# Fitting a helical minibinder to a phage tape measure domain

Our target is a bacteriophage tail tape measure C-terminal domain-containing protein from Alphaproteobacteria: MTITPINVPDLINQIKTQATAILGQNIETAQGFSQQQLAAMAQQAETIAGGIASGEIRPSLQQFFLDQLKQSAQNFVRVLVGLSLVTAEQLWNGVVGTLWGALSGATGLHFTPPAWGQ

And here is the 94-residue minibinder we start from: DREEKLEEILEDFRSLMAILRIFLRRFKRYAKGGELKAFFFYWLKNLFDSGRRYIKKQIIEAFEDDDDPEELEEYIEYVDEEFDSEEDELEELR

Backbone model:
Amino acid sequence: MTITPINVPDLINQIKTQATAILGQNIETAQGFSQQQLAAMAQQAETIAGGIASGEIRPSLQQFFLDQLKQSAQNFVRVLVGLSLVTAEQLWNGVVGTLWGALSGATGLHFTPPAWGQ
Amino acid sequence: DREEKLEEILEDFRSLMAILRIFLRRFKRYAKGGELKAFFFYWLKNLFDSGRRYIKKQIIEAFEDDDDPEELEEYIEYVDEEFDSEEDELEELR
Repeated sequence: MTITPINVPDLINQIKTQATAILGQNIETAQGFSQQQLAAMAQQAETIAGGIASGEIRPSLQQFFLDQLKQSAQNFVRVLVGLSLVTAEQLWNGVVGTLWGALSGATGLHFTPPAWGQ
Repeated sequence: DREEKLEEILEDFRSLMAILRIFLRRFKRYAKGGELKAFFFYWLKNLFDSGRRYIKKQIIEAFEDDDDPEELEEYIEYVDEEFDSEEDELEELR
């Protein structure tokens, strides 16, 4: 019903909250965590959503930009040290679920979050 | 037909270049801190590289049945020149 533009600080906080719940500790204390990487990833999502919503990103380019965001999410999860495979998959699902949910909310389209193991 | 497919690819190319300029403007606005600047710069550099490969692949695939190397080279050269120009601008902002 409602288009909800991405608010970058809110998106960052949503990701931190999900990650903290999954890890059982504050994500900011996890070895390998980078606030700058998280902020850049959230800003990428906002810009992509804006371009899709405005039509500046043509439908034929949507998957290209989603793949680039997926690579950012992969890097964010893979640099975290000491995660079991189960925890890393849970974190992935939380991170991309949040990002793709925000994209869908900002564009009114449905985007299926990518599966872990890409 | 090939000419219609190439026009669609060129529209995608122009759209991609326009979005890259939006990312460049955001880089300038957000890139006052060193570590954030570095993450944004390398992500954007990779986006340029990946975009270039993506567009060239689409052009090459449009030609695969016709095998006209001079026309193909002209399209590839055009795309490379445009990306080189934008990447020079990105490098100047580093």

The site is mostly helical. It runs from the target's Gln36, Gln37, Gln43 and Gln44, past Thr47, to a hydrophobic patch of Leu61, Phe64 and Phe65, beside a loop carrying Glu56, Ile57 and Arg58. The binder meets it with its first two helices.

All the structures and binding effects here are computed, and would need experiments to confirm them. We compare each design with the best so far, which we call the baseline.

## 1. Position 22

Lysine in place of the binder's Ile22: no predicted change in binding. This helix 1 isoleucine only grazes the target's Thr47 and Glu56, whereas lysine forms a salt bridge with Glu56. The charges match, but the cost of pulling them away from water may cancel the gain. We keep isoleucine.

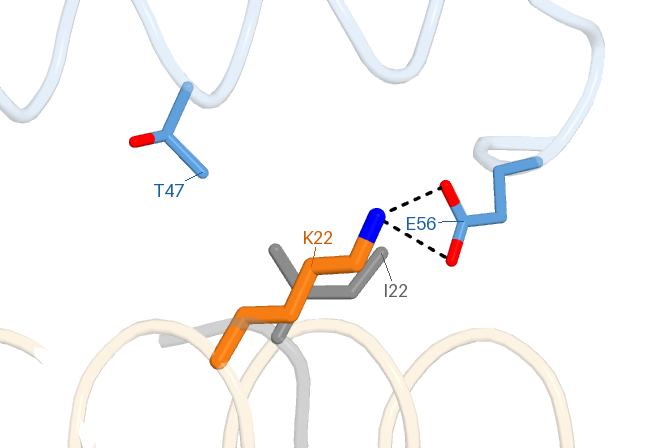
Lysine in place of Ile22 near Thr47 and Glu56, with the old side chain in gray, the new one in orange and target residues in blue. Dashes in these pictures mark polar contacts in a single prediction; the text goes by what most predictions agree on, which may be fewer bonds.

## 2. Positions 16 and 39

Computed for histidines in place of the binder's Leu16 and Phe39: much weaker binding. In the baseline, Leu16 on helix 1 rests against the target's Phe64 and Phe65, and Phe39 on helix 2 covers Ser34, Gln36 and Gln37. The edited binder cannot be placed reliably. Polar rings may be poor substitutes for these hydrophobic groups, though we cannot separate the edits. We keep neither.

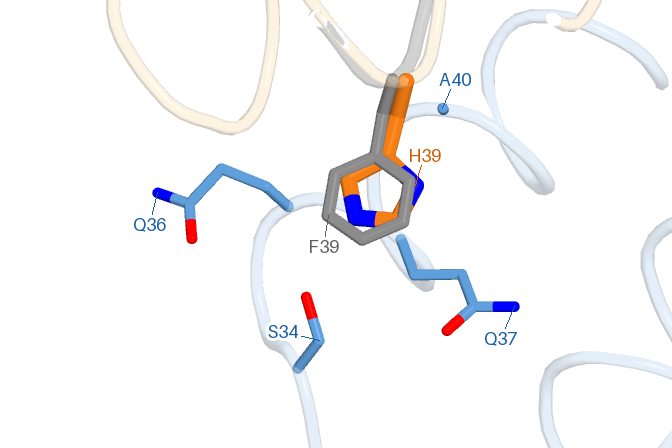
Histidine in place of Phe39, with the target's Ser34, Gln36, Gln37 and Ala40.

## 3. Position 30

With isoleucine in place of the binder's Tyr30, the predicted affinity stays about where it was. The tyrosine, on helix 1, lies against the target's Gln43, which the shorter isoleucine hardly reaches. The binder's Arg26 also loses its packing with the target's Thr47. Neither contact seems to count for much here, and the baseline stands.

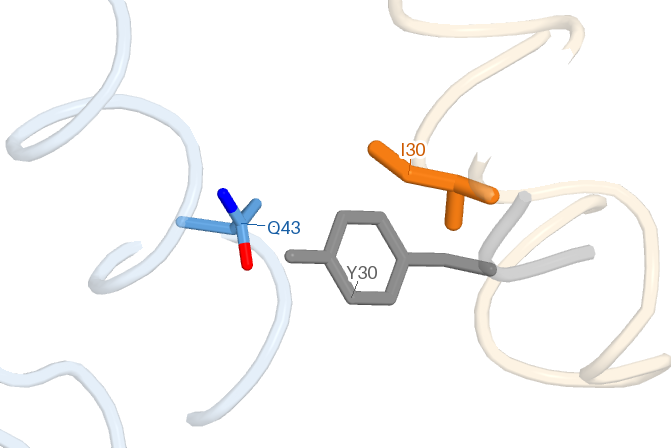
Isoleucine in place of Tyr30, beside the target's Gln43.

## 4. Position 36

Aspartate in place of the binder's Leu36: a better binder, by prediction. Leucine, on helix 2, leans on the target's Gln36, while aspartate only brushes it. Elsewhere, the binder's Ala18, Phe23 and Phe40 gain contact with the target's Glu56, Gln44 and Ala40, respectively, while some packing with Phe65 and Thr47 goes.

A polar side chain may suit a glutamine neighbor, or the binder may settle differently; the contacts give no clear answer. This becomes our baseline.

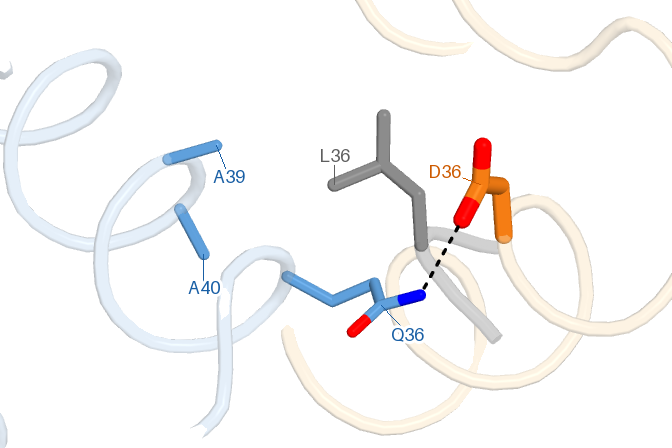
Aspartate in place of Leu36, with the target's Gln36, Ala39 and Ala40.

## 5. Positions 18 and 23

Computed for leucines in place of the binder's Ala18 and Phe23: much tighter binding. Both sit on helix 1. Leu18 touches the target's Glu56, as alanine did. Leu23 keeps the phenylalanine's contact with the target's Thr47 but trades Gln44 for Gln43.

Now look at the target's loop. Its Arg58 loses a salt bridge with the binder's Glu11 but gains a backbone hydrogen bond involving the binder's Glu8. Its Glu56 gains packing and another hydrogen bond from the binder's Ser15. Perhaps the helix seats better, though we cannot credit either leucine alone. Both enter the baseline.

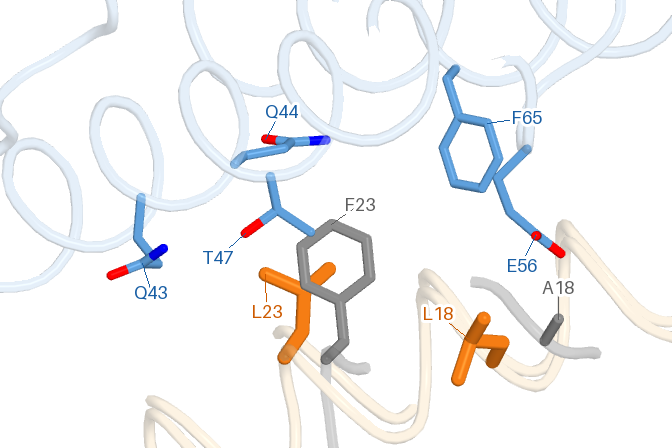
Leucines in place of Phe23 and Ala18, with the target's Gln43, Gln44, Thr47, Glu56 and Phe65.

## 6. Positions 11 and 39

With arginine in place of the binder's Glu11 and histidine in place of its Phe39, the predicted affinity falls sharply. Glu11, on helix 1, sits just within reach of the target's Arg58, so arginine puts like charges together. Histidine holds the target's Gln36 but lets go of Gln37. The new loop contacts from the binder's Glu8 and Ser15 also vanish. Repulsion and lost packing could both contribute, and we drop the pair.

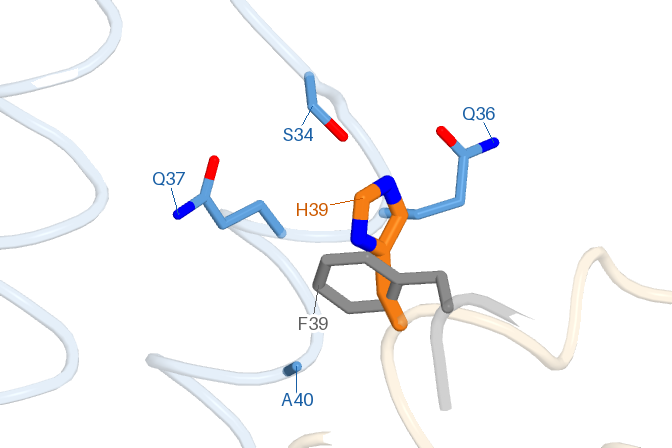
Histidine in place of Phe39, near the target's Ser34, Gln36, Gln37 and Ala40.

## 7. Positions 23 and 39

Alanine in place of the binder's Leu23 and tyrosine in place of its Phe39: a far worse binder, as modelled. Tyrosine preserves the ring's contacts with the target's Gln36 and Gln37, but alanine keeps no lasting hold on Gln43 or Thr47. The same Glu8 and Ser15 loop contacts disappear from the binder. I suspect the gap at position 23, although the hydroxyl is not tested alone. The baseline is unchanged.

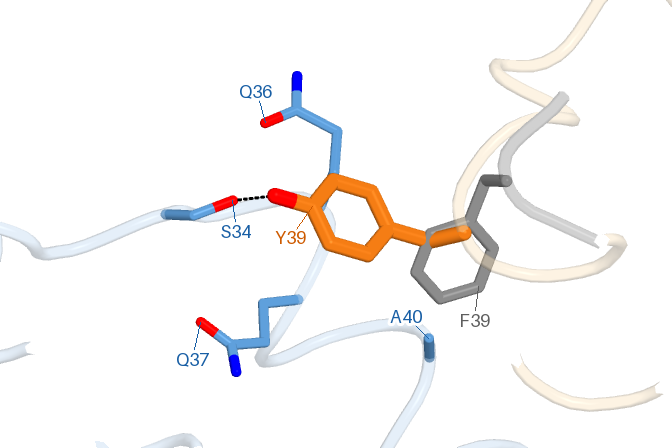
Tyrosine in place of Phe39 near the target's Gln36 and Gln37, with the old binder laid onto the new pose.

## 8. Positions 18 and 23

Computed for arginine in place of the binder's Leu18 and asparagine in place of its Leu23: much weaker binding. Despite its opposite charge, arginine only skims the target's Glu56, where leucine made firm contact. Asparagine is close to leucine in size but polar, and it loses the target's Gln43 and scarcely meets Thr47. Lost nonpolar packing at either position could explain the result. We retain both leucines.

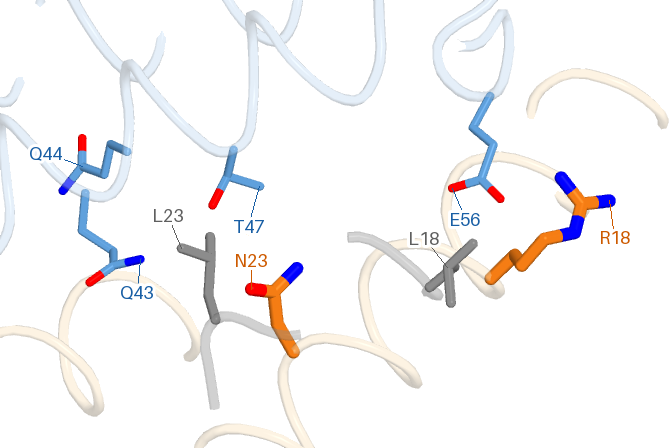
Asparagine in place of Leu23 and arginine in place of Leu18, with the target's Gln43, Gln44, Thr47 and Glu56.

## 9. Position 39

With tryptophan in place of the binder's Phe39, the predicted affinity falls. The larger ring keeps the target's Gln36 and Gln37 and adds Ala40. Farther along helix 2, Trp43 gains a hydrogen bond to the target's Ser72, while the binder's Leu47 loses the target's Phe64. The extra bulk may nudge the helix away from the hydrophobic patch. Phenylalanine stays.

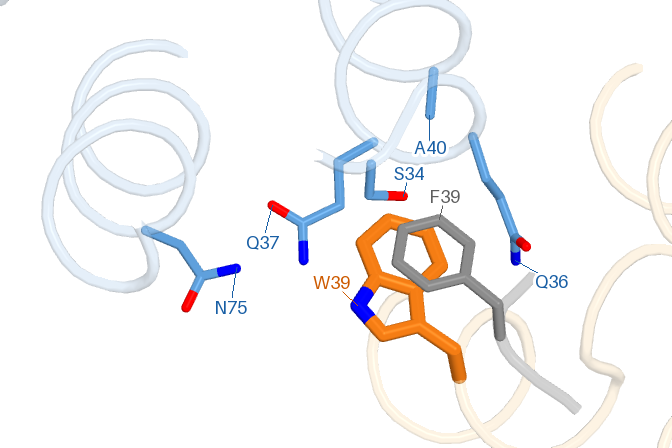
Tryptophan in place of Phe39, with the target's Ser34, Gln36, Gln37, Ala40 and Asn75.

## 10. Positions 12 and 23

Phenylalanine in place of the binder's Asp12 and histidine in place of its Leu23: a far worse binder, by prediction. Asp12, on helix 1, makes a salt bridge with the target's Arg58 and a hydrogen bond to Ser60, and phenylalanine's side chain can do neither. Histidine brings polarity to where leucine meets the target's Gln43 and Thr47. No dependable pose emerges, so we cannot trace the new contacts or divide the blame. We discard both edits.

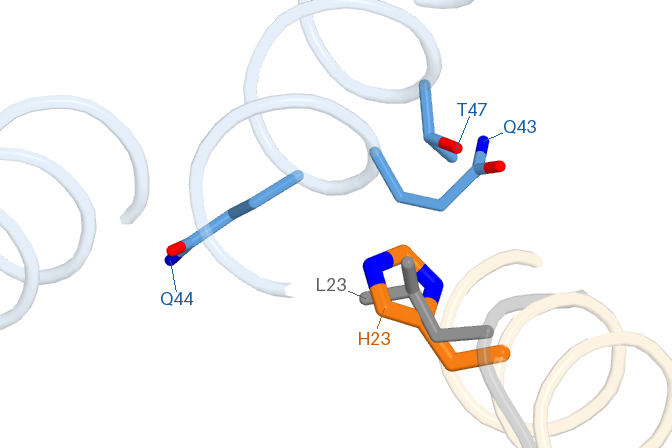
Histidine in place of Leu23 near the target's Gln43, Gln44 and Thr47, with the variant laid onto the earlier design's pose.

## 11. Position 23

Computed for arginine in place of the binder's Leu23: much weaker binding. This time the edit stands alone. Arginine touches the target's Thr47 and even hydrogen-bonds to it, but gives up Gln43, and the binder's Glu8 and Ser15 again lose contacts with the loop. Together with the earlier designs, this suggests that the spot wants a medium-sized hydrophobic side chain. Leucine remains.

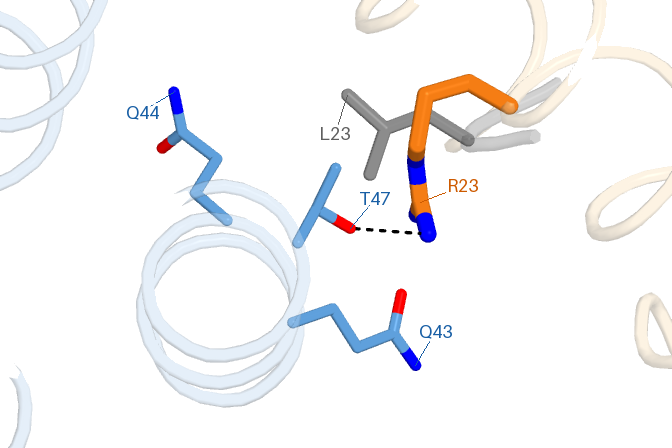
Arginine in place of Leu23, with the target's Gln43, Gln44 and Thr47.

## 12. Positions 15 and 27

With glycine in place of the binder's Ser15 and aspartate in place of its Phe27, the predicted affinity falls. Glycine gives up serine's hydrogen bonds to the target's Glu56, and it tends to loosen helices. Aspartate removes a helix 1 ring that rests on the target's Ala40 and Gln43, leaving only a faint touch on Gln43. Either loss could matter, and neither edit goes forward.

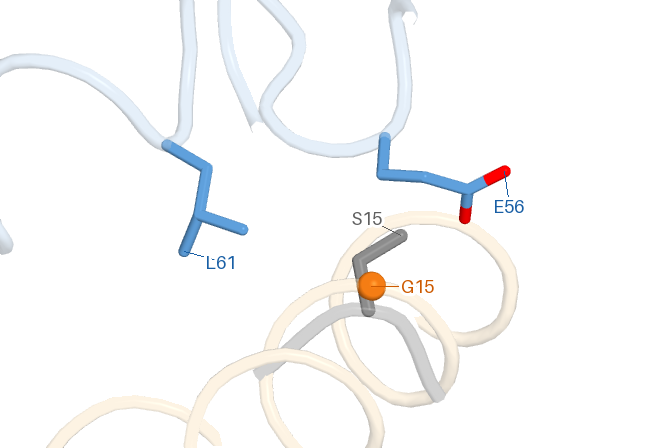
Glycine in place of Ser15, near the target's Glu56 and Leu61.

## 13. Position 47

Alanine in place of the binder's Leu47: a worse binder, as modelled. Leucine reaches from helix 2 to the target's Phe64 and Gln68, and a methyl group can hardly span that distance. The likely cost is lost hydrophobic packing, which the returning salt bridge between the binder's Glu11 and the target's Arg58 does not offset. We keep leucine.

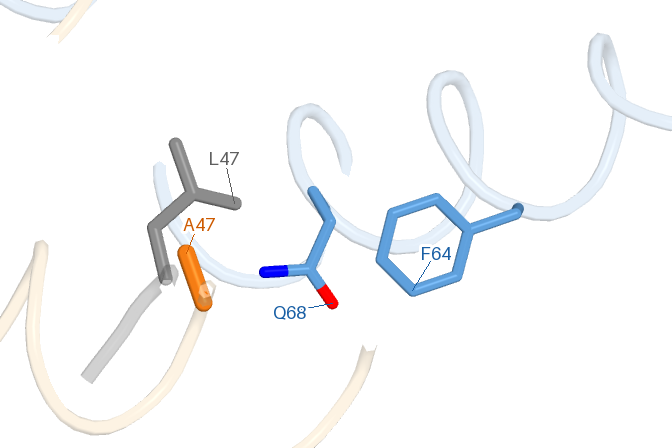
Alanine in place of Leu47, facing the target's Phe64 and Gln68.

## 14. Positions 12 and 27

Computed for arginine in place of the binder's Asp12 and alanine in place of its Phe27: much weaker binding. The first edit puts a positive charge where aspartate paired with the target's Arg58 and Ser60. The second strips away the ring covering the target's Ala40 and Gln43. The model finds no trustworthy placement, so repulsion and lost packing are only plausible explanations. The baseline holds.

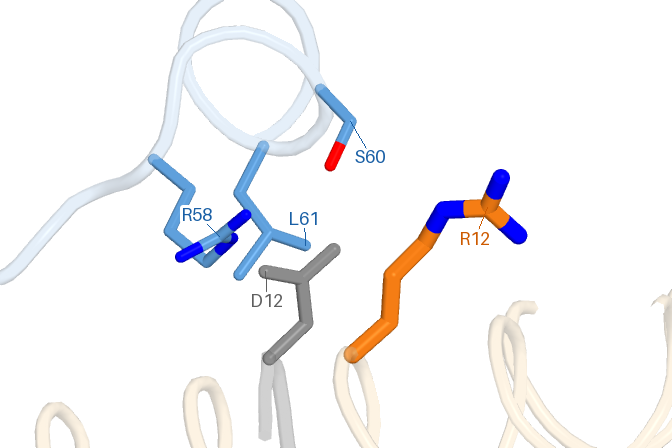
Arginine in place of Asp12, with the target's Arg58, Ser60 and Leu61.

## 15. Position 47

With isoleucine in place of the binder's Leu47, the predicted affinity stays about the same. Isoleucine touches the target's Phe64 and Gln68 more lightly than leucine does, and also brushes Gln44. Alanine's contacts were light too, so contacts alone do not explain the difference; retaining hydrophobic bulk may be what counts. We stay with leucine.

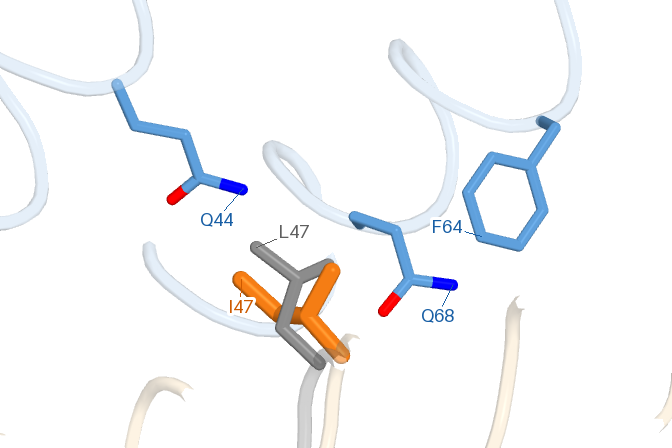
Isoleucine in place of Leu47, with the target's Gln44, Phe64 and Gln68.

## 16. Position 43

Phenylalanine in place of the binder's Trp43: a better binder, by prediction. The helix 2 tryptophan lies against the target's Ala40 and Gln44. Phenylalanine keeps both and adds Gln37 and Ser72. The binder's Phe40 also gains the target's Ala40, though its Leu16 loses Phe65. The smaller ring probably nestles more closely among these residues. This is our new baseline.

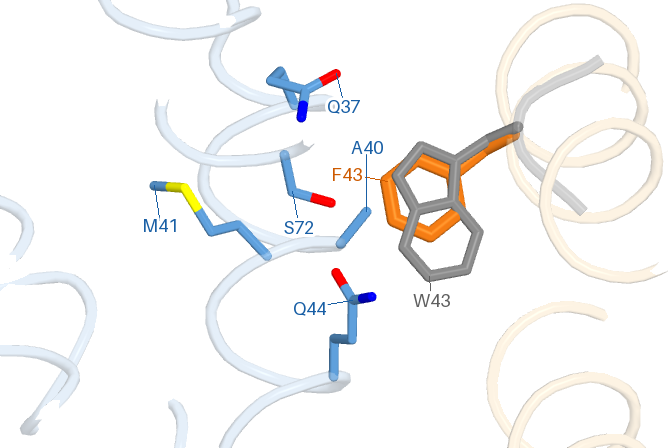
Phenylalanine in place of Trp43, with the target's Gln37, Ala40, Met41, Gln44 and Ser72.

## 17. Positions 27 and 30

Computed for leucine in place of the binder's Phe27 and isoleucine in place of its Tyr30: much weaker binding. Leucine fails to maintain the ring's contact with the target's Ala40 and Gln43. Isoleucine loses the packing and the hydrogen bond that tyrosine now makes with Gln43, and the binder's Glu8 and Ser15 shed loop contacts.

Isoleucine was tolerated in design 3, which points toward position 27, but that was a different baseline. We keep both rings.

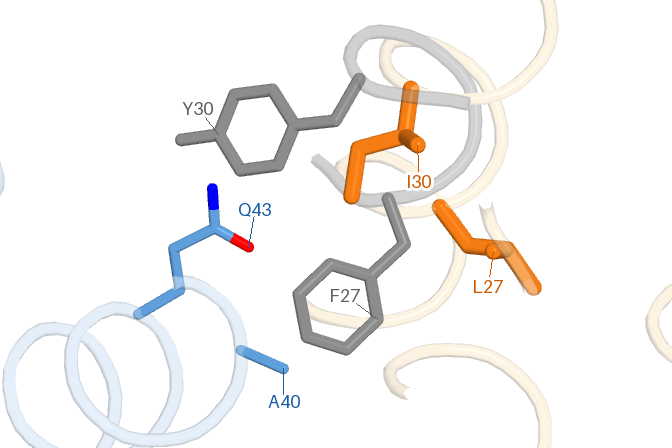
Isoleucine in place of Tyr30 and leucine in place of Phe27, with the target's Ala40 and Gln43.

## What this target wants

The best binder overall is design 16, predicted to bind far better than our starting point, with a confidently modelled interface. It carries Leu18, Leu23, Asp36 and Phe43.

Here is its sequence: DREEKLEEILEDFRSLMLILRILLRRFKRYAKGGEDKAFFFYFLKNLFDSGRRYIKKQIIEAFEDDDDPEELEEYIEYVDEEFDSEEDELEELR

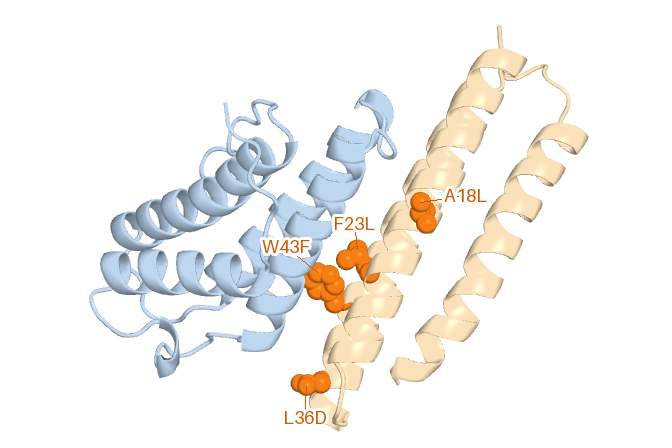
The whole final complex, with the target in pale blue, the binder in pale orange and the side chains that differ from the start as orange spheres.

On the binder's first helix, the predictions favor leucine at 23 against the target's Gln43 and Thr47. They also favor keeping Asp12 for the target's Arg58 and Ser60, Ser15 and Leu18 for Glu56, Leu16 for the hydrophobic patch, and Phe27 for Ala40 and Gln43, although these five positions were only edited in pairs.

On the second helix, they favor aspartate over leucine at 36, where it ends up hydrogen-bonded to the target's Gln36. Positions 39 and 43 do better with phenylalanine than tryptophan, and 47 wants the hydrophobic bulk of leucine or isoleucine.

The predictions argue against positive charge beside the target's Arg58, against tiny or polar side chains at binder position 23, and against shrinking positions 27 and 47. An added salt bridge or hydrogen bond is not enough by itself: what this surface appears to reward is a well-sized nonpolar fit that preserves the hydrogen bonds to its loop.